A binder for this Roadblock/LAMTOR2 domain-containing protein from Pseudomonadota faces a mixed chemical problem. The site presents a strand edge with free backbone hydrogen-bonding groups, nonpolar side chains on either side, and charged residues at the rim.

Target sequence: MGSRLDEVLDDIRGRHDFTAVLVVSDDGLVLGHSGDLAQAGQGAAAFIPDLIAMSERVGKYADFGEMAMASLVFERPTRMVVARKVEATTTKQQIFLVVDTAKTFPGLGGEVKRLGQEIIQVVTMATGGAKNDE

Starting minibinder, 84 residues: MTEDEYDDRMFEIMELALRLLKRHPGEFVAPIFSNGGRVALTLFDRRKDRSATRFLDLRDEDRAAALARVERAFDELVAELRRS

Structure prediction before any mutation:
């Protein structure tokens, strides 16, 4: 079930001490999760499509192209929620890695991109995995 | 700059935004969007469903210059939102 992806996301969350990690599609379908963001009912996960839609409108208005990263920064409590587009040629939907963290470190931006690459094959199996071995 | 370096720059901008938000406790949330060095900085007034945005093209800026432009844009946004 989604448990393989969830296990990978649990490992990612623990390695980086993120508050929550999600993988979502551009239409808001949660493909996998670890941590409280997904557990707040569907409220937090439902917010991600709005954030992505806002980023698309902003990109069009400014002629900045498609936004690769959308974030929300809060000071009370300290939280940074980042949705990073996962660049993959093997998925049919645009997917995003969403990270909720209270802290950062140098190189975290590149690391979030690399984490997106780490999950691509697992996401491909979870979303469409039916090749000819069925 | 590489895409990874711009992604890292985005997190530097988020950290700066956090420090700047702390100057205005409880007032704002900062939605920030990026494509490489092109950045949209939004402030959302938490008490009044109101927001304003500045668009910054930071592609040819060194780190210090980029962050200075972000701080200036932040301060302009605060002033704009408080004006009304």
């Amino acid at each position: 079930m989604g448990s393989r992806l969830d296990e990978v996301l649990d490992d990612i969350r623990g390695r980086h001490d993120f508050t929550a990690v999600l993988v979502v599609s551009d239409d808001g379908l949660v493909l996998g999760h670890s941590g409280d963001l997904a557990q707040a009912g569907q409220g937090a996960a439902a917010f991600i499509p709005d954030l992505i839609a806002m980023s698309e409108r902003v990109g069009k208005y400014a002629d900045f192209g498609e936004m690769a990263m959308a974030s929300l920064v809060f000071e009370r409590p300290t939280r940074m929620v980042v949705a990073r587009k996962v660049e993959a040629t093997t998925t049919k939907q645009q997917i995003f890695l969403v990270v909720d963290t209270a802290k950062t470190f140098p190189g975290l931006g590149g690391e979030v991109k690399r984490l997106g690459q780490e999950i691509i094959q697992v996401v491909t199996m979870a979303t469409g995995g039916a090749k000819n071995d069925e | 700059m590489t895409e990874d370096e711009y992604d890292d720059r985005m997190f530097e901008i988020m950290e700066l935004a956090l420090r700047l938000l702390k100057r205005h406790p409880g007032e704002f949330v900062a939605p920030i969007f990026s494509n490489g060095g092109r950045v949209a900085l939004t402030l959302f007034d938490r008490r009044k469903d109101r927001s304003a945005t500045r668009f910054l093209d930071l592609r040819d800026e060194d780190r210090a210059a980029a962050l200075a432009r972000v701080e200036r844009a932040f301060d302009e946004l605060v002033a704009e939102l408080r004006r009304s």

Every structure and binding outcome here is a computed prediction, and none comes from an assay. Each variant is compared with the working design, the best so far.

## Variant 1

What do Asp8Asn, Leu18Ala and Pro31Leu do to the interaction with the target?

Prediction: They loosen it. Asn8 keeps a hydrogen bond to the target's Gly109 backbone but loses that to Gly110, and Ala18 hardly reaches target Val73 and Thr78. These losses may outweigh Leu31's added contact with target Leu51 and Met54.

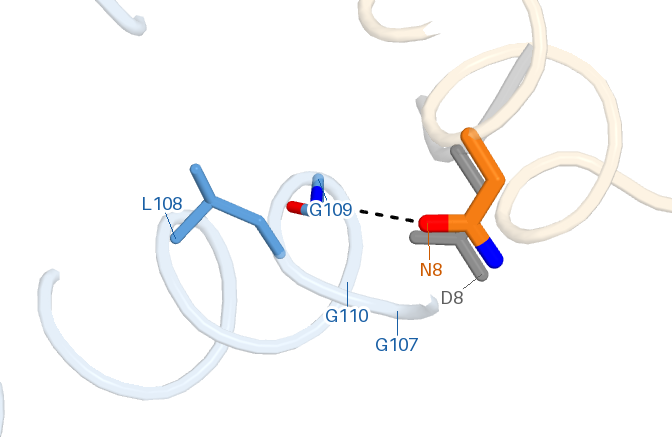
Asp8Asn near target Gly107 to Gly110, with the old side chain gray, the new one orange and target residues blue. In every panel, a dashed line is a polar contact in that particular model; the text counts only contacts that most of the models share.

## Variant 2

Does the variant with Asp7Ala, Met10Gln and Asn35Pro hold the target more tightly?

Prediction: Seemingly not; its grip loosens greatly. Ala7 gives up the salt bridge to target Arg84, although Gln10 hydrogen-bonds there. Pro35, lacking asparagine's side-chain amide, loses the bonds to the target backbone at Phe64 and Glu66.

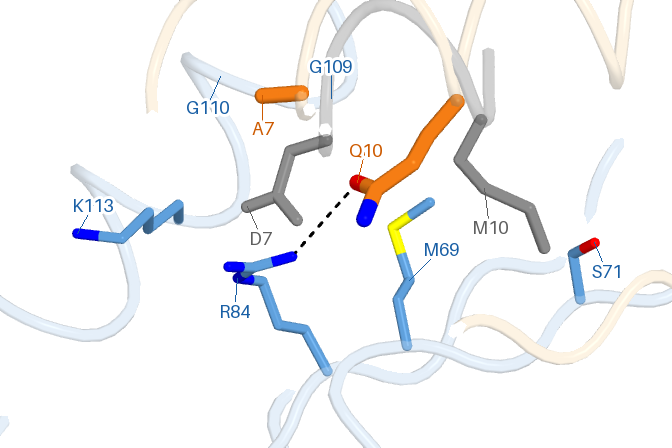
Asp7Ala and Met10Gln near target Met69, Ser71 and Arg84.

## Variant 3

Are Asp7Ala and Pro31Leu together favourable or unfavourable for binding?

Prediction: Unfavourable. Target Arg84 loses its salt bridges to binder positions 7 and 3. Leu31 adds contact with target Met54, apparently too little to make up for the lost charge pairing.

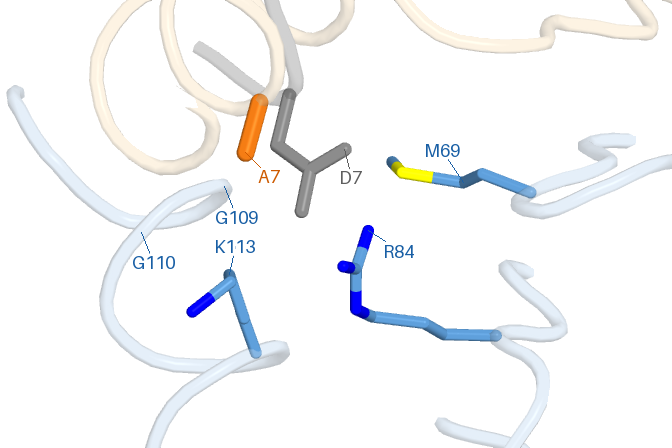
Asp7Ala near target Met69, Arg84 and Gly109.

## Variant 4

With Asn35His, Phe55Val and Leu56Phe, does the variant bind less well than the working design?

Prediction: Yes, less well. His35 finds new hydrogen bonds, including one to target Ser55, but the short Val55 loses target Val58 and Ala62, a plausible cost in nonpolar burial. Binder position 56 only grazes target Phe64 either way.

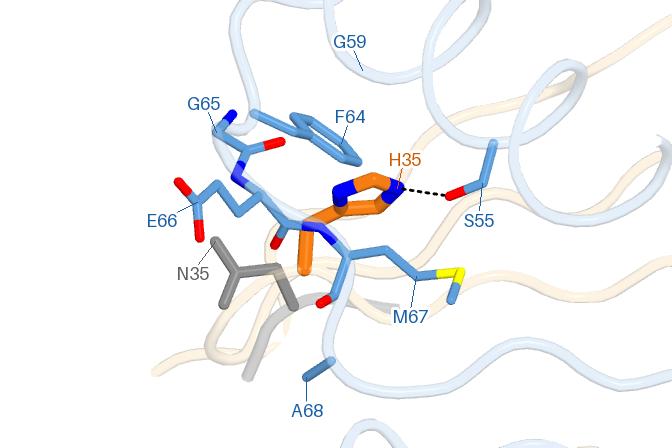
Asn35His near target Ser55 and Phe64 to Ala68.

## Variant 5

Are Met10His, Glu61Leu and Phe74Leu worth making in the binder?

Prediction: Probably, yes; a gain in binding is expected. His10 keeps methionine's contact with target Met69, and its polar ring adds a hydrogen bond to target Ser71. Binder positions 61 and 74 make no lasting target contact but could act through the fold, so the credit cannot be assigned. All three mutations enter the working design.

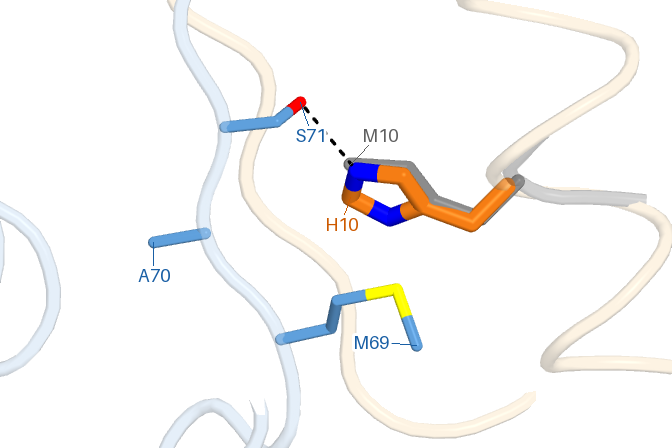
Met10His near target Met69, Ala70 and Ser71.

## Variant 6

How do Glu3Arg and Leu21Val affect the interaction?

Prediction: They loosen it sharply. Binder Glu3 pairs with target Arg84 and Lys113, whereas Arg3 brings a like charge close to Arg84. The shorter Val21 retains target Glu75 but loses Val73 and Phe74. Repulsion and poorer packing probably both contribute.

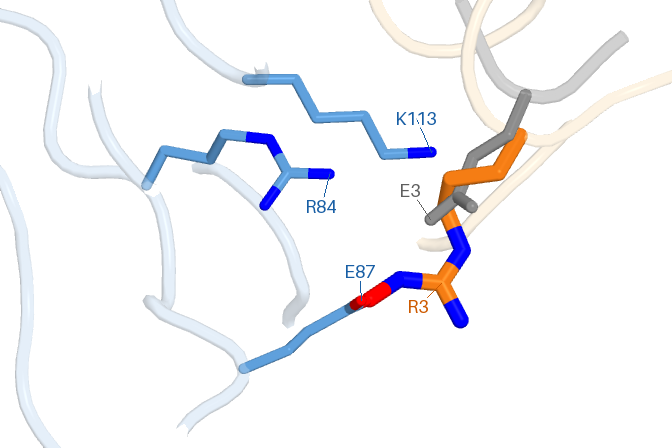
Glu3Arg near target Arg84, Glu87 and Lys113.

## Variant 7

Do Asp8Thr and Leu21Thr give a firmer hold?

Prediction: Seemingly not; the hold is far weaker. Binder Asp8 hydrogen-bonds to the backbone of Gly109 and Gly110 at the start of a target helix, where free NH groups suit a carboxylate. Thr8 loses this cap, and the small, polar Thr21 only skims target Val73, Phe74 and Glu75.

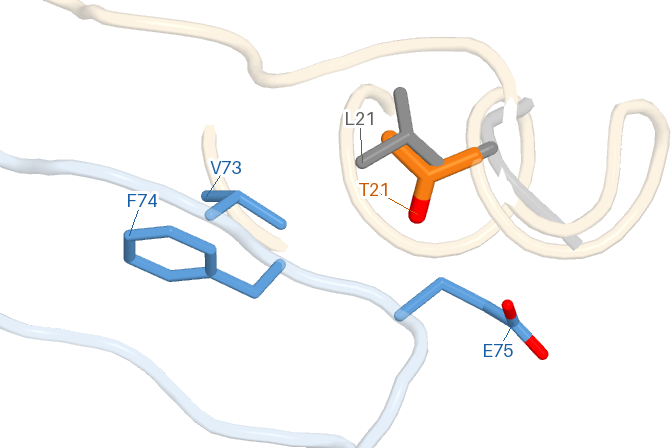
Leu21Thr near target Val73, Phe74 and Glu75.

## Variant 8

Is Asp7Ala with Met14Ala favourable or unfavourable?

Prediction: Strongly unfavourable. The bridge from position 7 to target Arg84 disappears again. Binder Met14 spreads across target Ser71, Val73, Met80 and Val82, while Ala14 reaches only Met80, probably leaving a hollow in the interface.

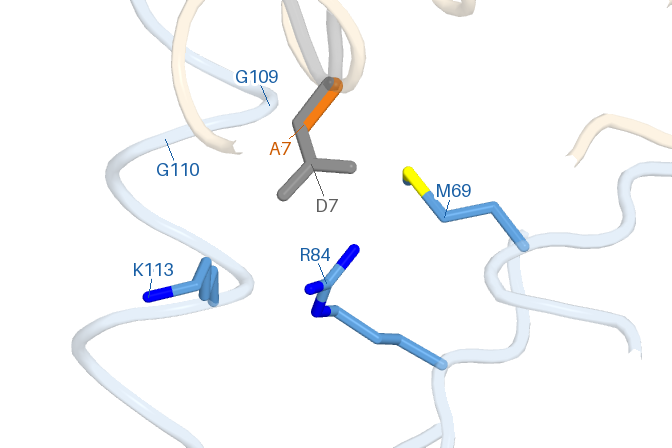
Asp7Ala beside target Arg84, Gly109 and Lys113.

## Variant 9

Does the variant with Glu3Asp, Phe11His and Gly26Glu bind less well?

Prediction: Yes, much less well. His11 leaves the pocket lined by target Met69, Val82 and Leu108 and hydrogen-bonds to Thr104 and the Phe105 backbone, suggesting that a polar ring suits the pocket poorly. The shorter Asp3 keeps target Lys113 but loses Arg84. A new salt bridge from Glu26 to target Arg76 does not rescue the variant.

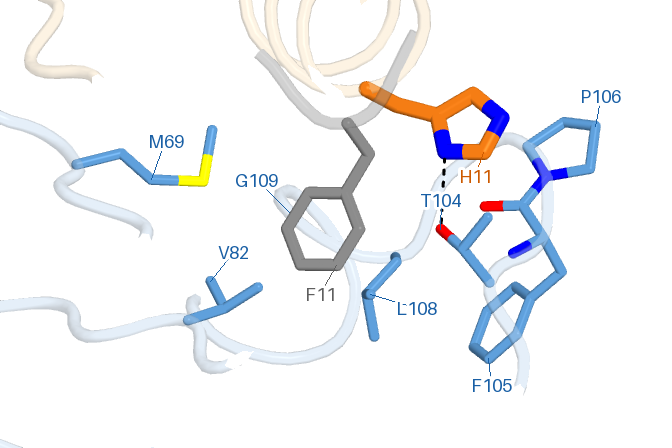
Phe11His near target Met69, Val82, Thr104 and Phe105.

## Variant 10

Would Asp4Tyr and Leu18Asp be worthwhile?

Prediction: Probably not; binding is expected to fall steeply. Neutral Tyr4 cannot keep the salt bridges to target Lys113 and Arg114. Asp18 trades leucine's contacts with target Val73, Glu75 and Thr78 for Met80, a nonpolar neighbour likely to suit a charge badly.

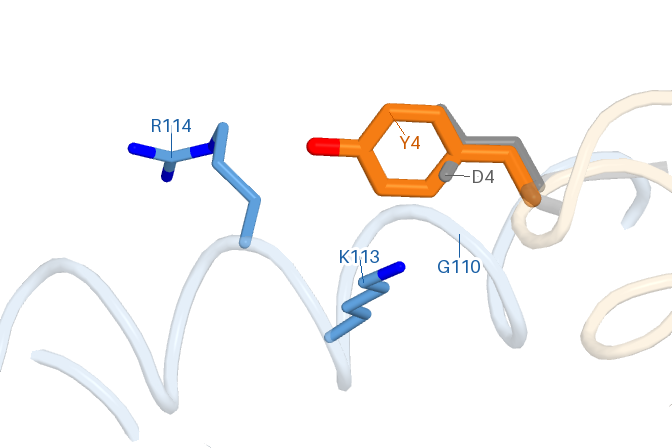
Asp4Tyr near target Gly110, Lys113 and Arg114.

## Variant 11

What happens to the interaction with His10Gln, Met14Pro and Arg38Lys?

Prediction: It becomes far looser. Gln10 loses the hydrogen bond to target Ser71. Pro14 loses target Val73 and Val82 and, having no backbone NH, may distort the binder's first helix. Lys38 stays against target Phe64 and adds a bond to the Asp63 backbone.

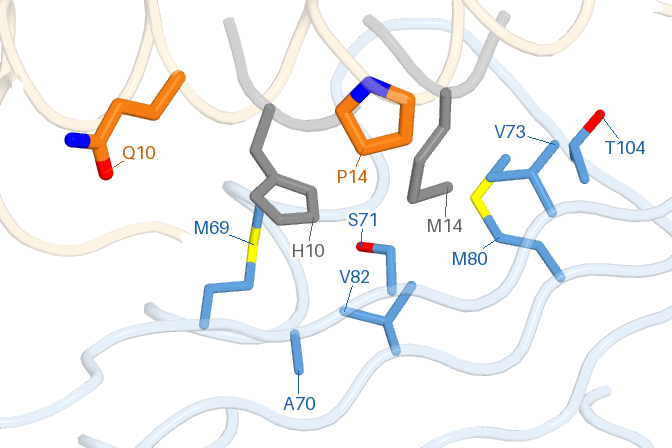
Met14Pro and His10Gln near target Met69, Ser71, Val73 and Met80.

## Variant 12

Does the variant with Pro31Leu and Arg46Ile grip more tightly?

Prediction: Seemingly yes. Leu31 keeps target Leu72 and extends to the nonpolar Met54, while binder Phe33 shifts from target Leu51 and Met54 towards Gly59 and Phe64. Position 46 has no persistent target contact before or after.

Both mutations join the working design. Pro31Leu also appears in variants 1 and 3, so either its companions there mask a benefit or Arg46Ile helps in a way the contacts do not show.

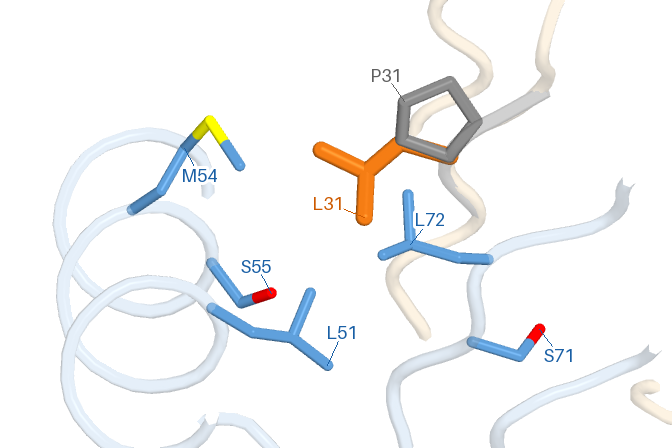
Pro31Leu near target Leu51, Met54 and Leu72.

## Variant 13

Are Asp8Glu, Leu21Phe and Phe55Glu favourable or unfavourable as a set?

Prediction: Unfavourable. Glu8 still caps the target helix, and Phe21 keeps leucine's partners. The likelier cost is Glu55, which loses target Tyr61 and sets a charge against the target's nonpolar Ala62 and Phe64.

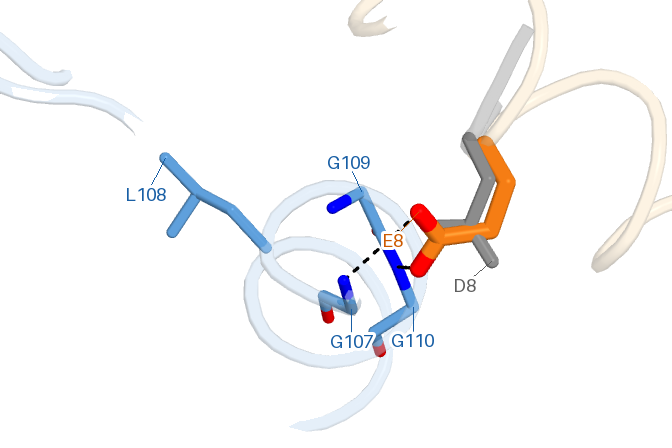
Asp8Glu near target Gly107, Gly109 and Gly110.

## Variant 14

Do Asp7Ser and Phe11Tyr leave binding weaker than in the working design?

Prediction: Yes, far weaker. Ser7 replaces the salt bridge to target Arg84 with a hydrogen bond. Tyr11 stays in the pocket but loses target Thr104 and Val112, perhaps because its hydroxyl is hard to accommodate. Binder Asp8 also loses its bond to target Gly109.

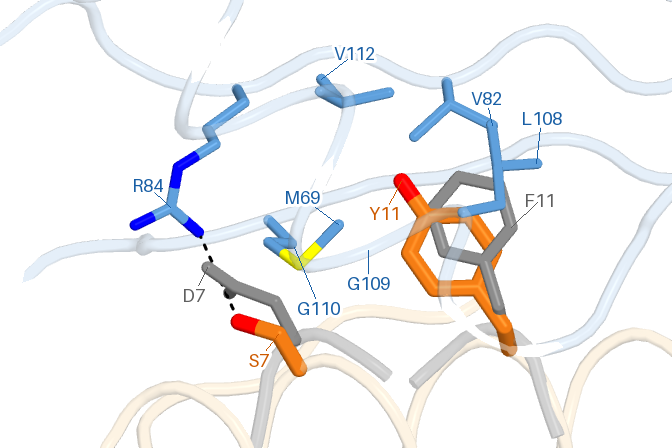
Phe11Tyr and Asp7Ser near target Val82, Arg84, Leu108 and Val112.

## Variant 15

Is it worth combining Phe11Met, Leu18Pro and Phe55Leu?

Prediction: Probably not; a large drop in binding is expected. Met11 loses target Thr104 and Val112, and Leu55 loses target Tyr61 and Phe64, so nonpolar character alone may not replace a broad ring. Pro18 keeps leucine's contacts but could strain the binder helix.

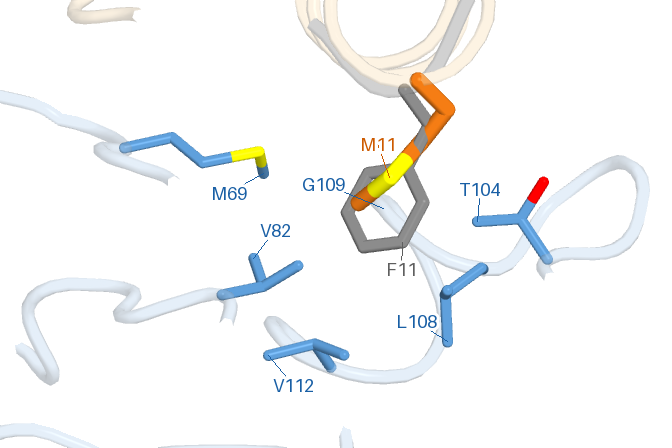
Phe11Met near target Val82, Thr104, Leu108 and Val112.

## Variant 16

What effect do Ala30Gly and Ile32Leu have on the interaction?

Prediction: They loosen it. Their backbone bonds to target Val73 and Ser71 persist, so their own contacts do not explain the result. Both new residues favour strands less than the old ones, which may unsettle this edge; nearby, binder Phe33 slips from target Gly59 and Phe64.

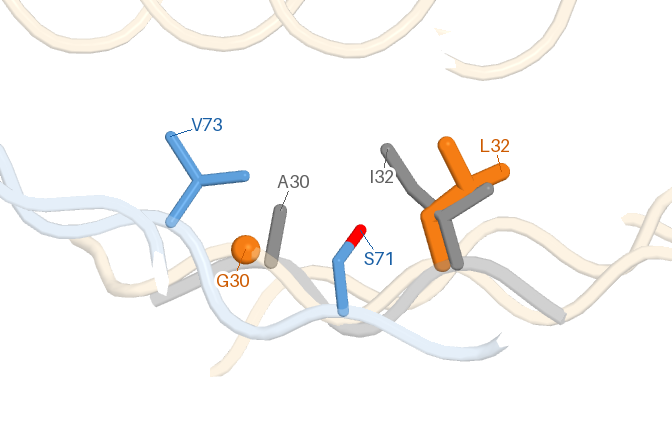
Ile32Leu and Ala30Gly near target Ser71 and Val73.

## Variant 17

Is the target held more tightly with Asp8Tyr and Phe33Val?

Prediction: Seemingly not; the grip slackens. Tyr8 still touches target Gly107 but loses the capping hydrogen bonds. Binder Phe33 covers a broad patch including target Ser55, Val58, Phe64 and Met67, of which Val33 reaches only Ser55. Either loss could matter.

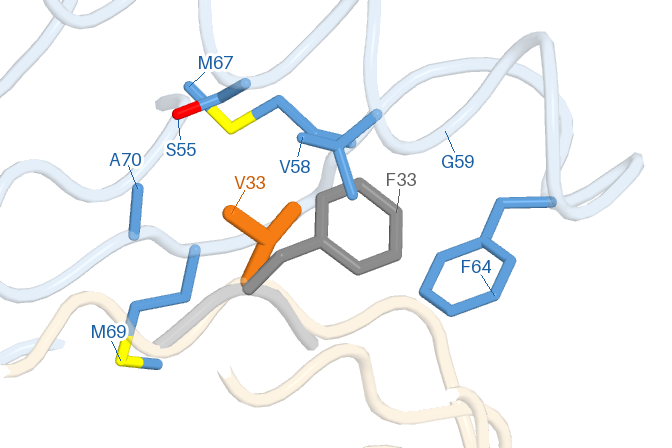
Phe33Val near target Ser55, Val58, Phe64 and Met67.

## Variant 18

Are Met14Leu and Ser34Leu favourable or unfavourable for binding?

Prediction: Unfavourable. Branched Leu14 keeps target Val73 and Met80 but loses Ser71 and Val82, suggesting that methionine's flexible reach fits better. Leu34 preserves the backbone pairing with target Ala68 and Met69.

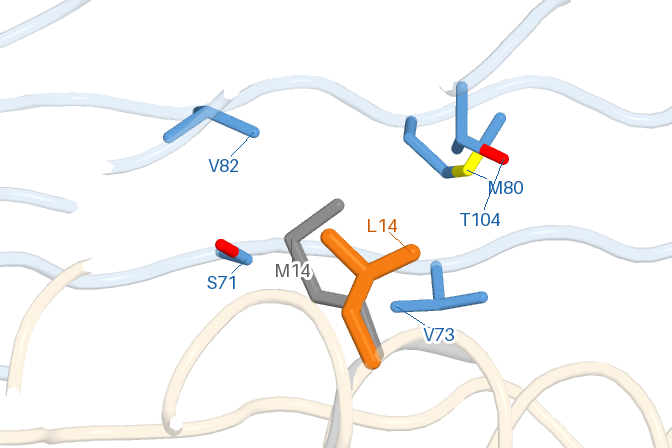
Met14Leu near target Ser71, Val73, Met80 and Val82.

## What the target wants

The best design overall is variant 12, carrying Met10His, Pro31Leu, Arg46Ile, Glu61Leu and Phe74Leu. It is predicted to bind far better than the start, with a confidently modelled interface.

Final sequence: MTEDEYDDRHFEIMELALRLLKRHPGEFVALIFSNGGRVALTLFDIRKDRSATRFLDLRDLDRAAALARVERALDELVAELRRS

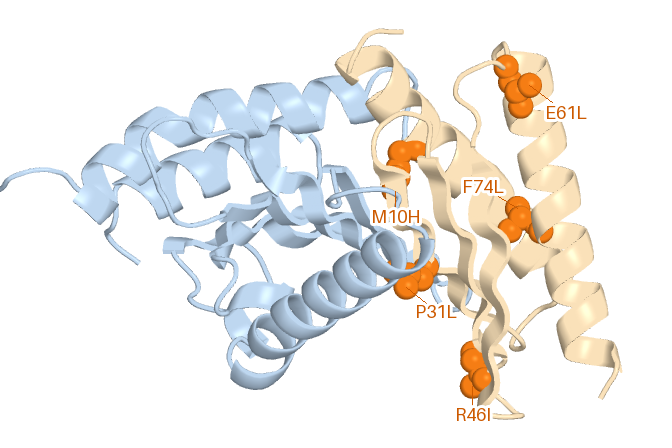
The final complex, with the target pale blue, the binder pale orange and side chains that differ from the start as orange spheres.

Because every variant combines mutations, preferences at single positions are inferences. Early in the binder's first helix, the predictions favour acids: Glu3, Asp4 and Asp7 facing the target's Arg84, Lys113 and Arg114 cluster, and Asp8 capping the target helix. Further along, they favour binder Phe11 in the nonpolar pocket, Met14 across the target sheet, and Leu18 and Leu21 around target Val73. Binder His10 offers a hydrogen bond to target Ser71.

At the target's strand edge, the favoured design pairs its backbone through Ala30, Ile32 and Ser34, and bonds to the adjoining loop through Asn35. Its large nonpolar Leu31, Phe33 and Phe55 cover the target's neighbouring helix and loop.

The predictions argue against removing or reversing the acidic charges, shrinking the nonpolar anchors or making them polar, and placing proline in the first helix. An added polar contact appears most useful when the existing packing and salt bridges survive.